Our target was riboflavin kinase from Candidatus Thermoplasmatota, an enzyme that converts riboflavin into flavin mononucleotide. Here is its sequence, which may cover just one domain: MILEGVVVSGLGRGGHFLSIPHYRRLLSEITGFEPYPGTLNVLVGRDRALSAVLRGLRIPEAVVDGRTYGGAWLAPVEIVGNPEIPAWAILPDRSAHPDQLEIISDRNLRRALGLRDGDRILLRVKSI

We began with this nanobody: EVQLVESGGGLVQAGGSLRLSCVASGIDISKIAMAWYRQPPGNERDWVATIAKTSELYADSVKGRFTVSRDNAKNTLYLQMNSLEPEDTATYYCWDTLNNIWGQGTLVTVSS

Co-folded model of the target and the binder:
Amino acid sequence: MILEGVVVSGLGRGGHFLSIPHYRRLLSEITGFEPYPGTLNVLVGRDRALSAVLRGLRIPEAVVDGRTYGGAWLAPVEIVGNPEIPAWAILPDRSAHPDQLEIISDRNLRRALGLRDGDRILLRVKSI
Amino acid sequence: EVQLVESGGGLVQAGGSLRLSCVASGIDISKIAMAWYRQPPGNERDWVATIAKTSELYADSVKGRFTVSRDNAKNTLYLQMNSLEPEDTATYYCWDTLNNIWGQGTLVTVSS
Repeated sequence: MILEGVVVSGLGRGGHFLSIPHYRRLLSEITGFEPYPGTLNVLVGRDRALSAVLRGLRIPEAVVDGRTYGGAWLAPVEIVGNPEIPAWAILPDRSAHPDQLEIISDRNLRRALGLRDGDRILLRVKSI
Repeated sequence: EVQLVESGGGLVQAGGSLRLSCVASGIDISKIAMAWYRQPPGNERDWVATIAKTSELYADSVKGRFTVSRDNAKNTLYLQMNSLEPEDTATYYCWDTLNNIWGQGTLVTVSS
């Protein structure tokens, strides 16, 4: 499955999951890399975002330090044209923008790919 | 190189149990996340379970019935499937999440 998306600004936190040690550790174990503490947010549309990750891995909701955090869907992706850069797409259950995927990597993807808001990006979903 | 070989599939009555095995070579499964997926006839692959270093994760449809485990000495991933239902009929695949390597699959058929 190939997704075409538009790079957009996030909520200023660079992926809420990455700020929580429990989820950061689990993501590190699943992906095999240490996540850069920021996400590339990509507008793809709600139905496409859901289709990309629904057959992928799920992290369930959890209580961490007395607070409840929603779960997320995950799928491994290839950045078309840059297959050596490891990447995973995340769709959090409690996303403020369910039409967007949050892309994580071992590096700052905006900087590594020279991306700005409004730029287009192609993602290949590996798990389907 | 890296190879994954699933086995243990077969025909079983509803309510029965099977244990699937995935023997890995060319990689140490104790150091990576491993997953089980299944492909029902005529459908896409669906995630079933993942075993990571410190966690085991399950799809809602199998939680409480299936258990993922591994034997590091045999470099083998397992899926214990209990209380099988006809909806569990599928080809089951193990997956190396790090190298994106799939096995050839093992067919499980659950009869009513």

The site on the target took in a helical stretch from R25 to T31, the segment from R55 to P60, the strand residues P76 and W88, and the tail from K126 to I128. Numbering runs sequentially along each chain, with no antibody scheme. Every structure and binding effect I describe was computed, and none was measured. Each design was built on the best one so far, which I call the incumbent, and compared with it.

The first design changed L to H at position 98, in CDR3, and computed binding went up. Leucine had only grazed the target's T31 and G32. Histidine settled against both and hydrogen-bonded to the target backbone at E29, I30 and G32. A polar ring probably suited the exposed backbone at the end of this helix, and the design became the incumbent.

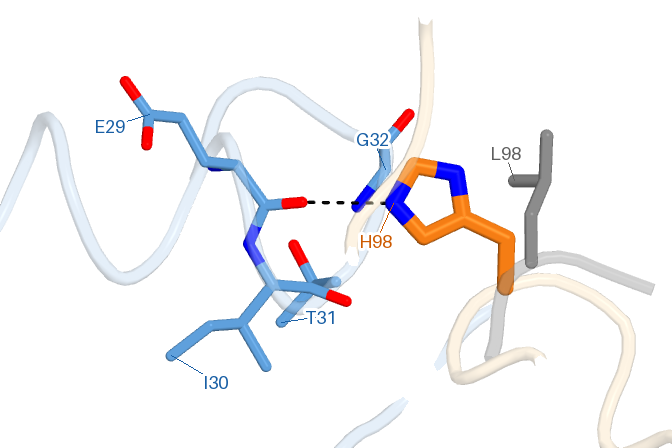
L to H at position 98, with the old side chain gray, the new one orange, and target residues E29, I30, T31 and G32 blue. Here and below, any dashes link polar atoms that lie close in one sampled model; the text goes by what most predictions agree on, which may be fewer bonds.

With T to Q at position 50, in CDR2, computed binding went down. Glutamine kept threonine's contact with the target's L57 and reached its R58, hydrogen-bonding to the backbone there. But the binder's T97 lost its hydrogen bond to target I30, among other rearrangements, so accommodating the longer side chain may have cost more than it gained.

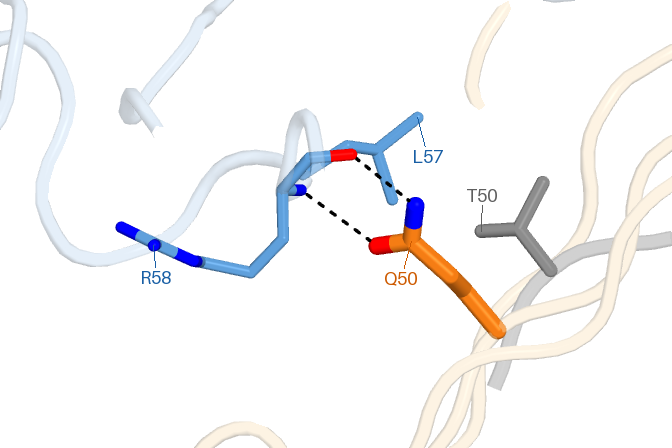
T to Q at position 50, beside target residues L57 and R58.

Next came T to S at position 50 with W to E at position 95, and computed binding went down sharply. The threonine had rested against the target's L57, and the CDR3 tryptophan against its P76 and S127. The variant could not be placed reliably. Trading a large ring for a charge beside proline was a plausible cause, though the substitutions were not separated.

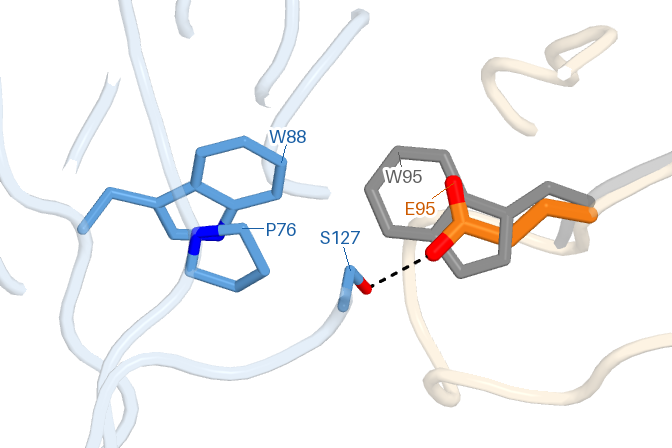
W to E at position 95, with target residues P76, W88 and S127.

Within CDR2, S to D at position 55 and L to Y at position 57 sent computed binding down. Tyrosine met the same target residues as leucine, L26 and P60, while aspartate, like serine, made only glancing contact. The binder's T54 lost its backbone hydrogen bond to target E29. Another acid near that glutamate may have been unfavorable.

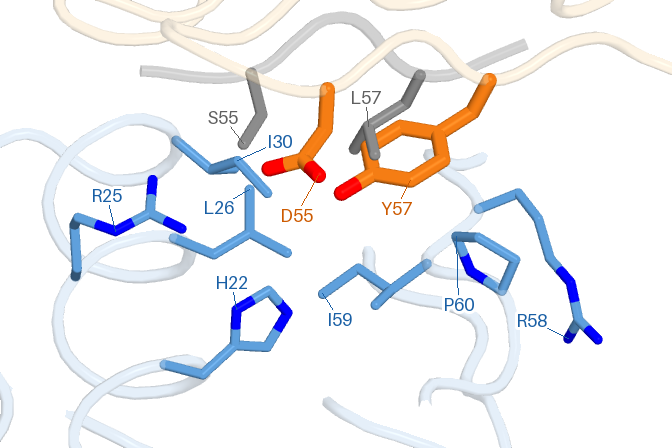
S to D at position 55 and L to Y at position 57, near target residues H22, L26 and P60.

When T to H at position 54 was paired with L to V at position 57, computed binding went far down. The threonine had held the target's E29 through backbone and side-chain hydrogen bonds, and the leucine had lain against its L26 and P60. No dependable model of the complex emerged, so I can only suggest that one or both CDR2 footholds were disturbed.

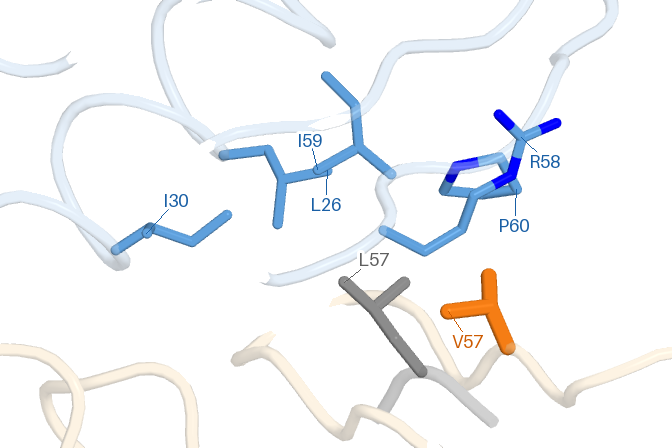
L to V at position 57, with target residues including L26, I30 and P60.

The following design combined T to E at position 54 with T to E at position 97, and computed binding went down. In CDR3, the new E97 formed a salt bridge with target K126 but gave up threonine's hydrogen bond to target I30. The binder's E54 brought negative charge close to target E29, and its H98 lost part of its hydrogen bonding. Those costs apparently outweighed the salt bridge.

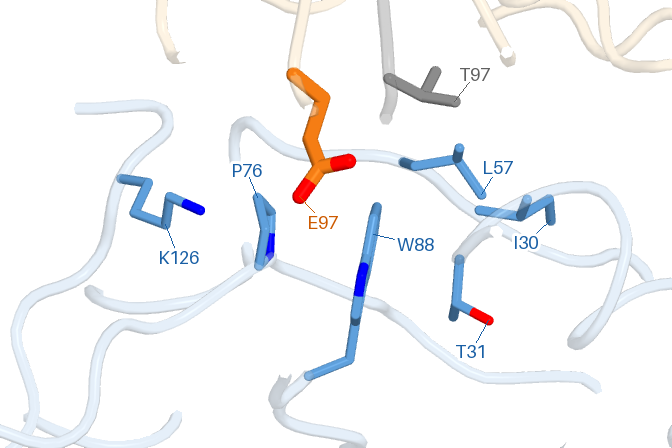
T to E at position 97, among target residues I30, P76, W88 and K126.

For T to I at position 97 with N to Q at position 100, computed binding went up. Isoleucine exchanged threonine's hydrogen bond for broader nonpolar contact, touching the target's I30 and L57 as well as W88. Glutamine leaned on target P76, whereas asparagine had bonded to the backbone of target K126. Covering that hydrophobic patch was a likely benefit, though neither substitution was tested alone. Both passed into the incumbent.

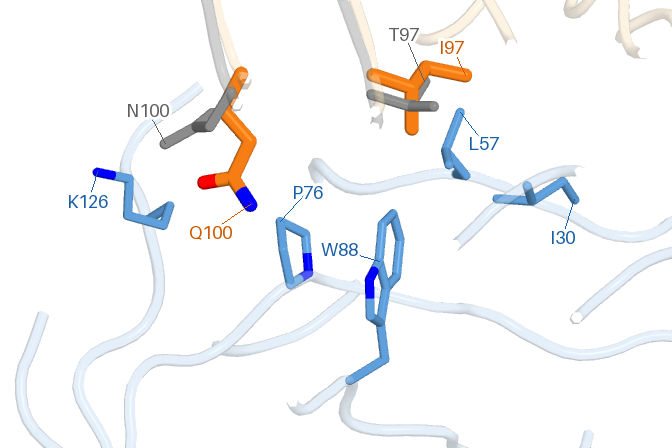
T to I at position 97 and N to Q at position 100, with target residues I30, L57, P76, W88 and K126.

Over in CDR1, D to T at position 28 left computed binding essentially unchanged. Neither side chain had any lasting contact with the target, which probably explained the indifference. The incumbent kept its aspartate.

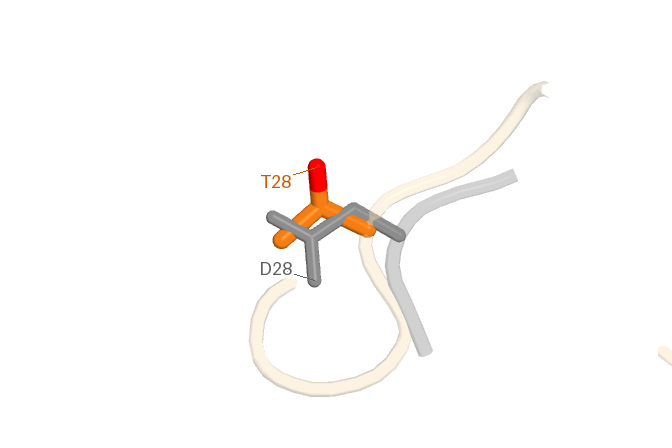
D to T at position 28, with no target residue near enough to draw.

Then came I to T at position 97 and Q to T at position 100, and down went computed binding. The binder's T97 recovered its hydrogen bond to the target backbone but lost the packing against target I30 and L57, while its T100 touched target P76 and K126. This again suggested that nonpolar contact was worth more at position 97 than a hydrogen bond.

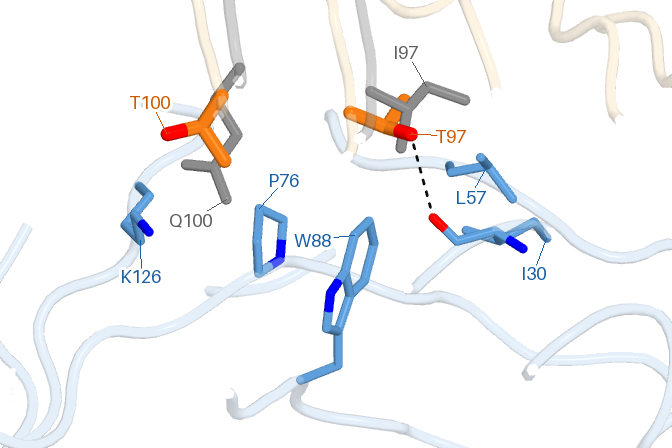
I to T at position 97 and Q to T at position 100, with target residues I30, L57, P76, W88 and K126.

Combining Y to Q at position 58 with I to Y at position 97 drove computed binding steeply down. The CDR2 tyrosine had merely brushed the target's P60, whereas the isoleucine had nestled among its I30, L57 and W88. The variant's placement was too uncertain to interpret. A bulky ring at position 97 may have crowded that patch, although the other substitution could have contributed.

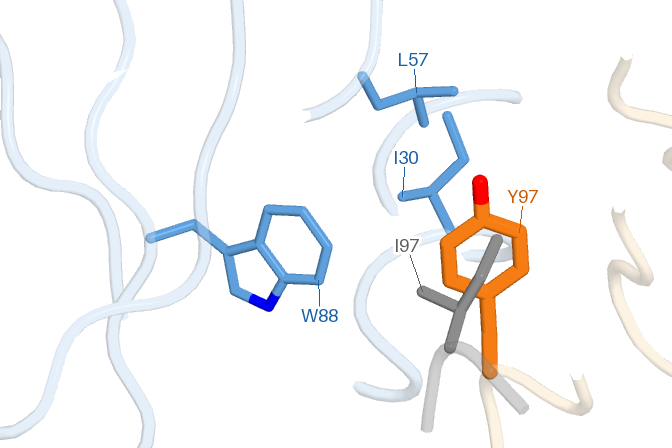
I to Y at position 97, facing target residues I30, L57 and W88.

After A to M at position 35, in CDR1, computed binding went down a long way. Alanine had sat just within reach of the target's L57. With no trustworthy structure for the variant, my inference is that there was too little room for methionine: a light contact need not signal a cavity.

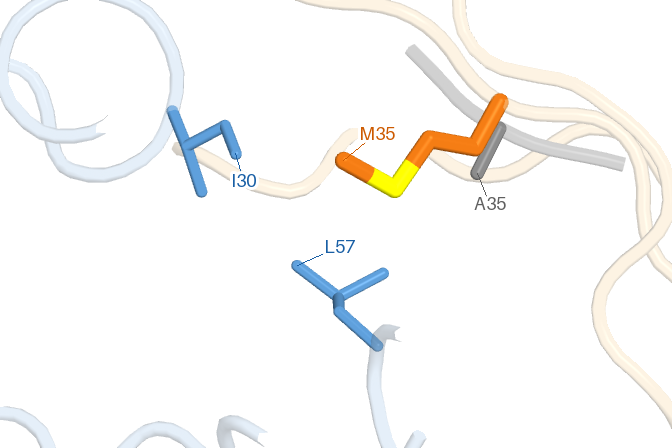
A to M at position 35, near target residues I30 and L57.

Changing A to Q at position 52, in CDR2, also took computed binding far down. Alanine had sat directly against the target's E29, which the neighboring binder residues held by hydrogen bonds. Glutamine yielded no convincing arrangement of the complex, perhaps because its length obstructed that close approach.

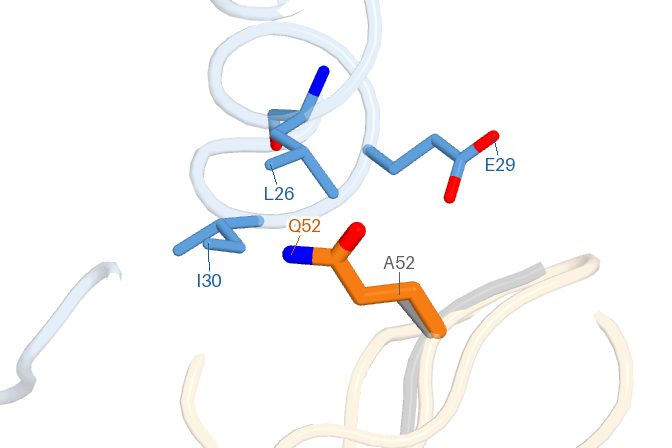
A to Q at position 52, laid onto the earlier design's pose, with target residues L26, E29 and I30.

With Q to R at position 100, computed binding went down heavily. Arginine preserved the contact with the target's P76 but also pressed against its K126, bringing positive charges together. The binder's H98 lost its hydrogen bond to target G32 as well. Repulsion from the lysine seemed the simplest explanation.

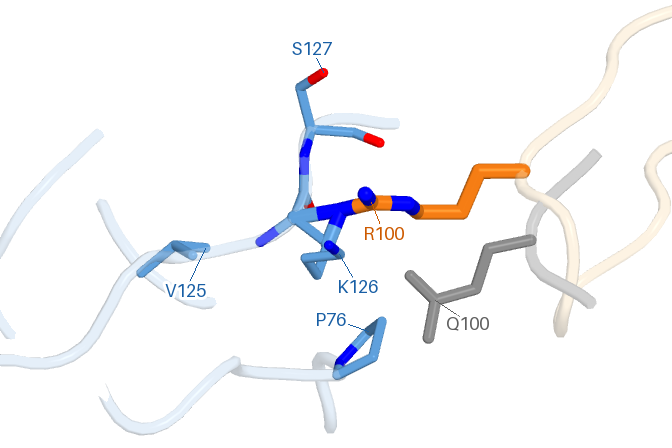
Q to R at position 100, beside target residues P76, V125, K126 and S127.

Another design joined A to G at position 52 with S to I at position 55, and computed binding went up. Glycine made less contact with target E29 than alanine had. Where serine had skimmed the target helix, isoleucine lay along its R25, L26 and E29, and used its own backbone to hydrogen-bond to that glutamate. Glycine may have made room while isoleucine buried more surface, but their shares could not be separated. This became the incumbent.

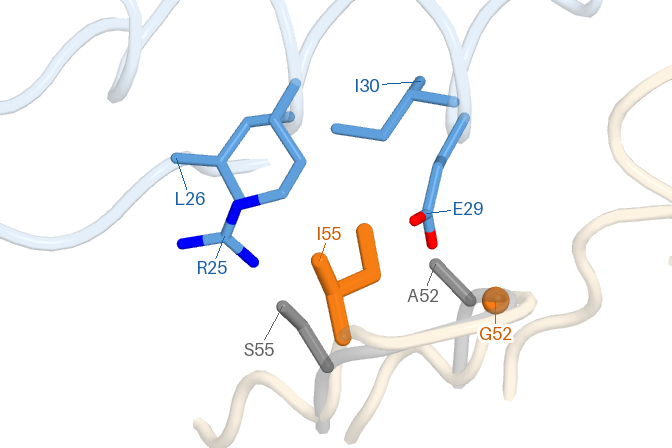
A to G at position 52 and S to I at position 55, with target residues R25, L26, E29 and I30.

Substituting H to N at position 98 brought computed binding down. Histidine's hydrogen bonds to the target backbone at E29, I30 and G32 disappeared, leaving asparagine in only faint contact. Polarity alone was apparently insufficient, and the ring's reach and shape probably mattered too.

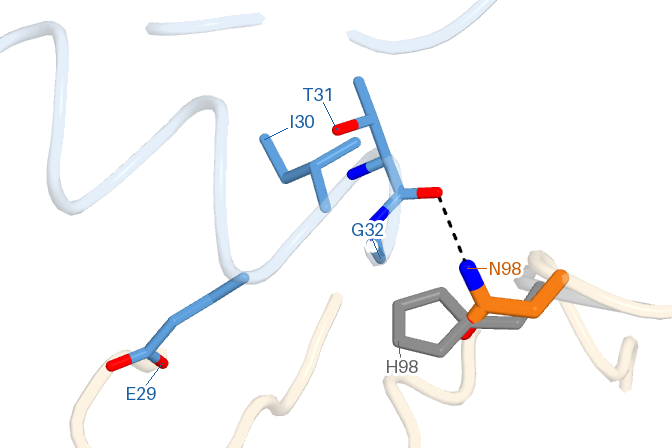
H to N at position 98, with target residues E29, I30, T31 and G32.

Under L to F at position 57 and I to V at position 97, computed binding held about level. Phenylalanine kept the target's L26 and P60 and added its I59, while valine retained all of isoleucine's partners. However, the binder's I55 slipped off target R25 and L26, so gains and losses may have cancelled. The incumbent stayed.

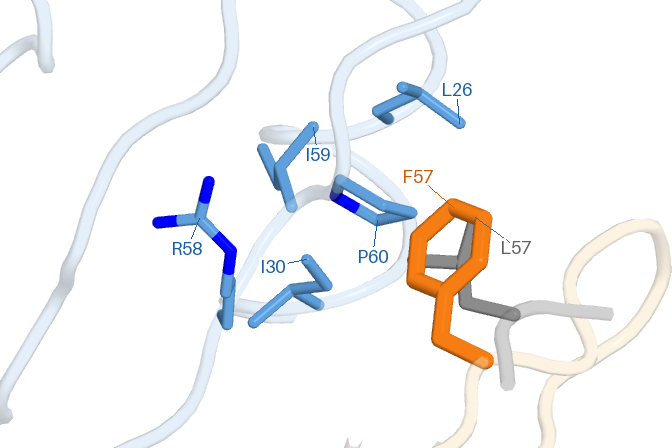
L to F at position 57, with target residues including L26, I59 and P60.

Pairing W to L at position 95 with I to F at position 97 sent computed binding down sharply. Tryptophan had spanned the target's L57, P76 and I128, but leucine found no stable partner. Phenylalanine kept target L57 and W88 while losing target I30. The loss of tryptophan's broad face probably hurt, though the ring at position 97 may have shared the blame.

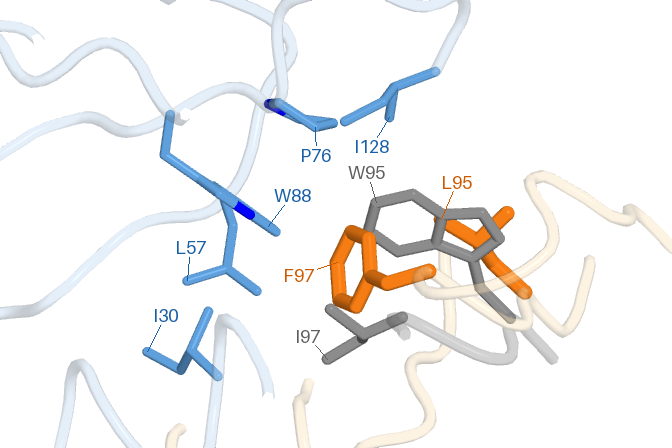
W to L at position 95 and I to F at position 97, with target residues I30, L57, P76, W88 and I128.

The best design overall therefore carried A to G at position 52, S to I at position 55, T to I at position 97, L to H at position 98 and N to Q at position 100. Its computed binding was far above that of the starting nanobody, and its interface was predicted with confidence. Its sequence was: EVQLVESGGGLVQAGGSLRLSCVASGIDISKIAMAWYRQPPGNERDWVATIGKTIELYADSVKGRFTVSRDNAKNTLYLQMNSLEPEDTATYYCWDIHNQIWGQGTLVTVSS

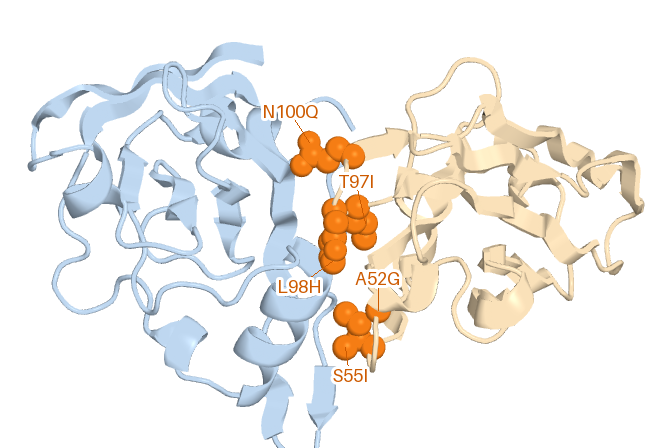
The whole final complex, with the target pale blue, the binder pale orange, and side chains that differ from the start as orange spheres.

So what did this target want? In the binder's CDR3, the predictions favored histidine at 98 for the backbone at the end of the target helix, a branched nonpolar side chain at 97 for target I30, L57 and W88, tryptophan at 95, and neutral glutamine at 100. In CDR2, they favored a tiny residue at 52, hydrogen bonds from positions 53 to 55 to target E29, and hydrophobic side chains at 55 and 57 near target L26. Several of these preferences rested on paired substitutions. The binder's framework supplied further, untested contacts: E44 and D46 formed salt bridges with target R55, W47 lay against target R58 and P60, and Y37 and W102 met target I128.

The predictions argued against longer side chains at binder positions 35, 50 and 52, and against positive charge beside target K126. Less directly, they disfavored acids near target E29, aromatic rings at binder position 97, and giving up the binder's W95.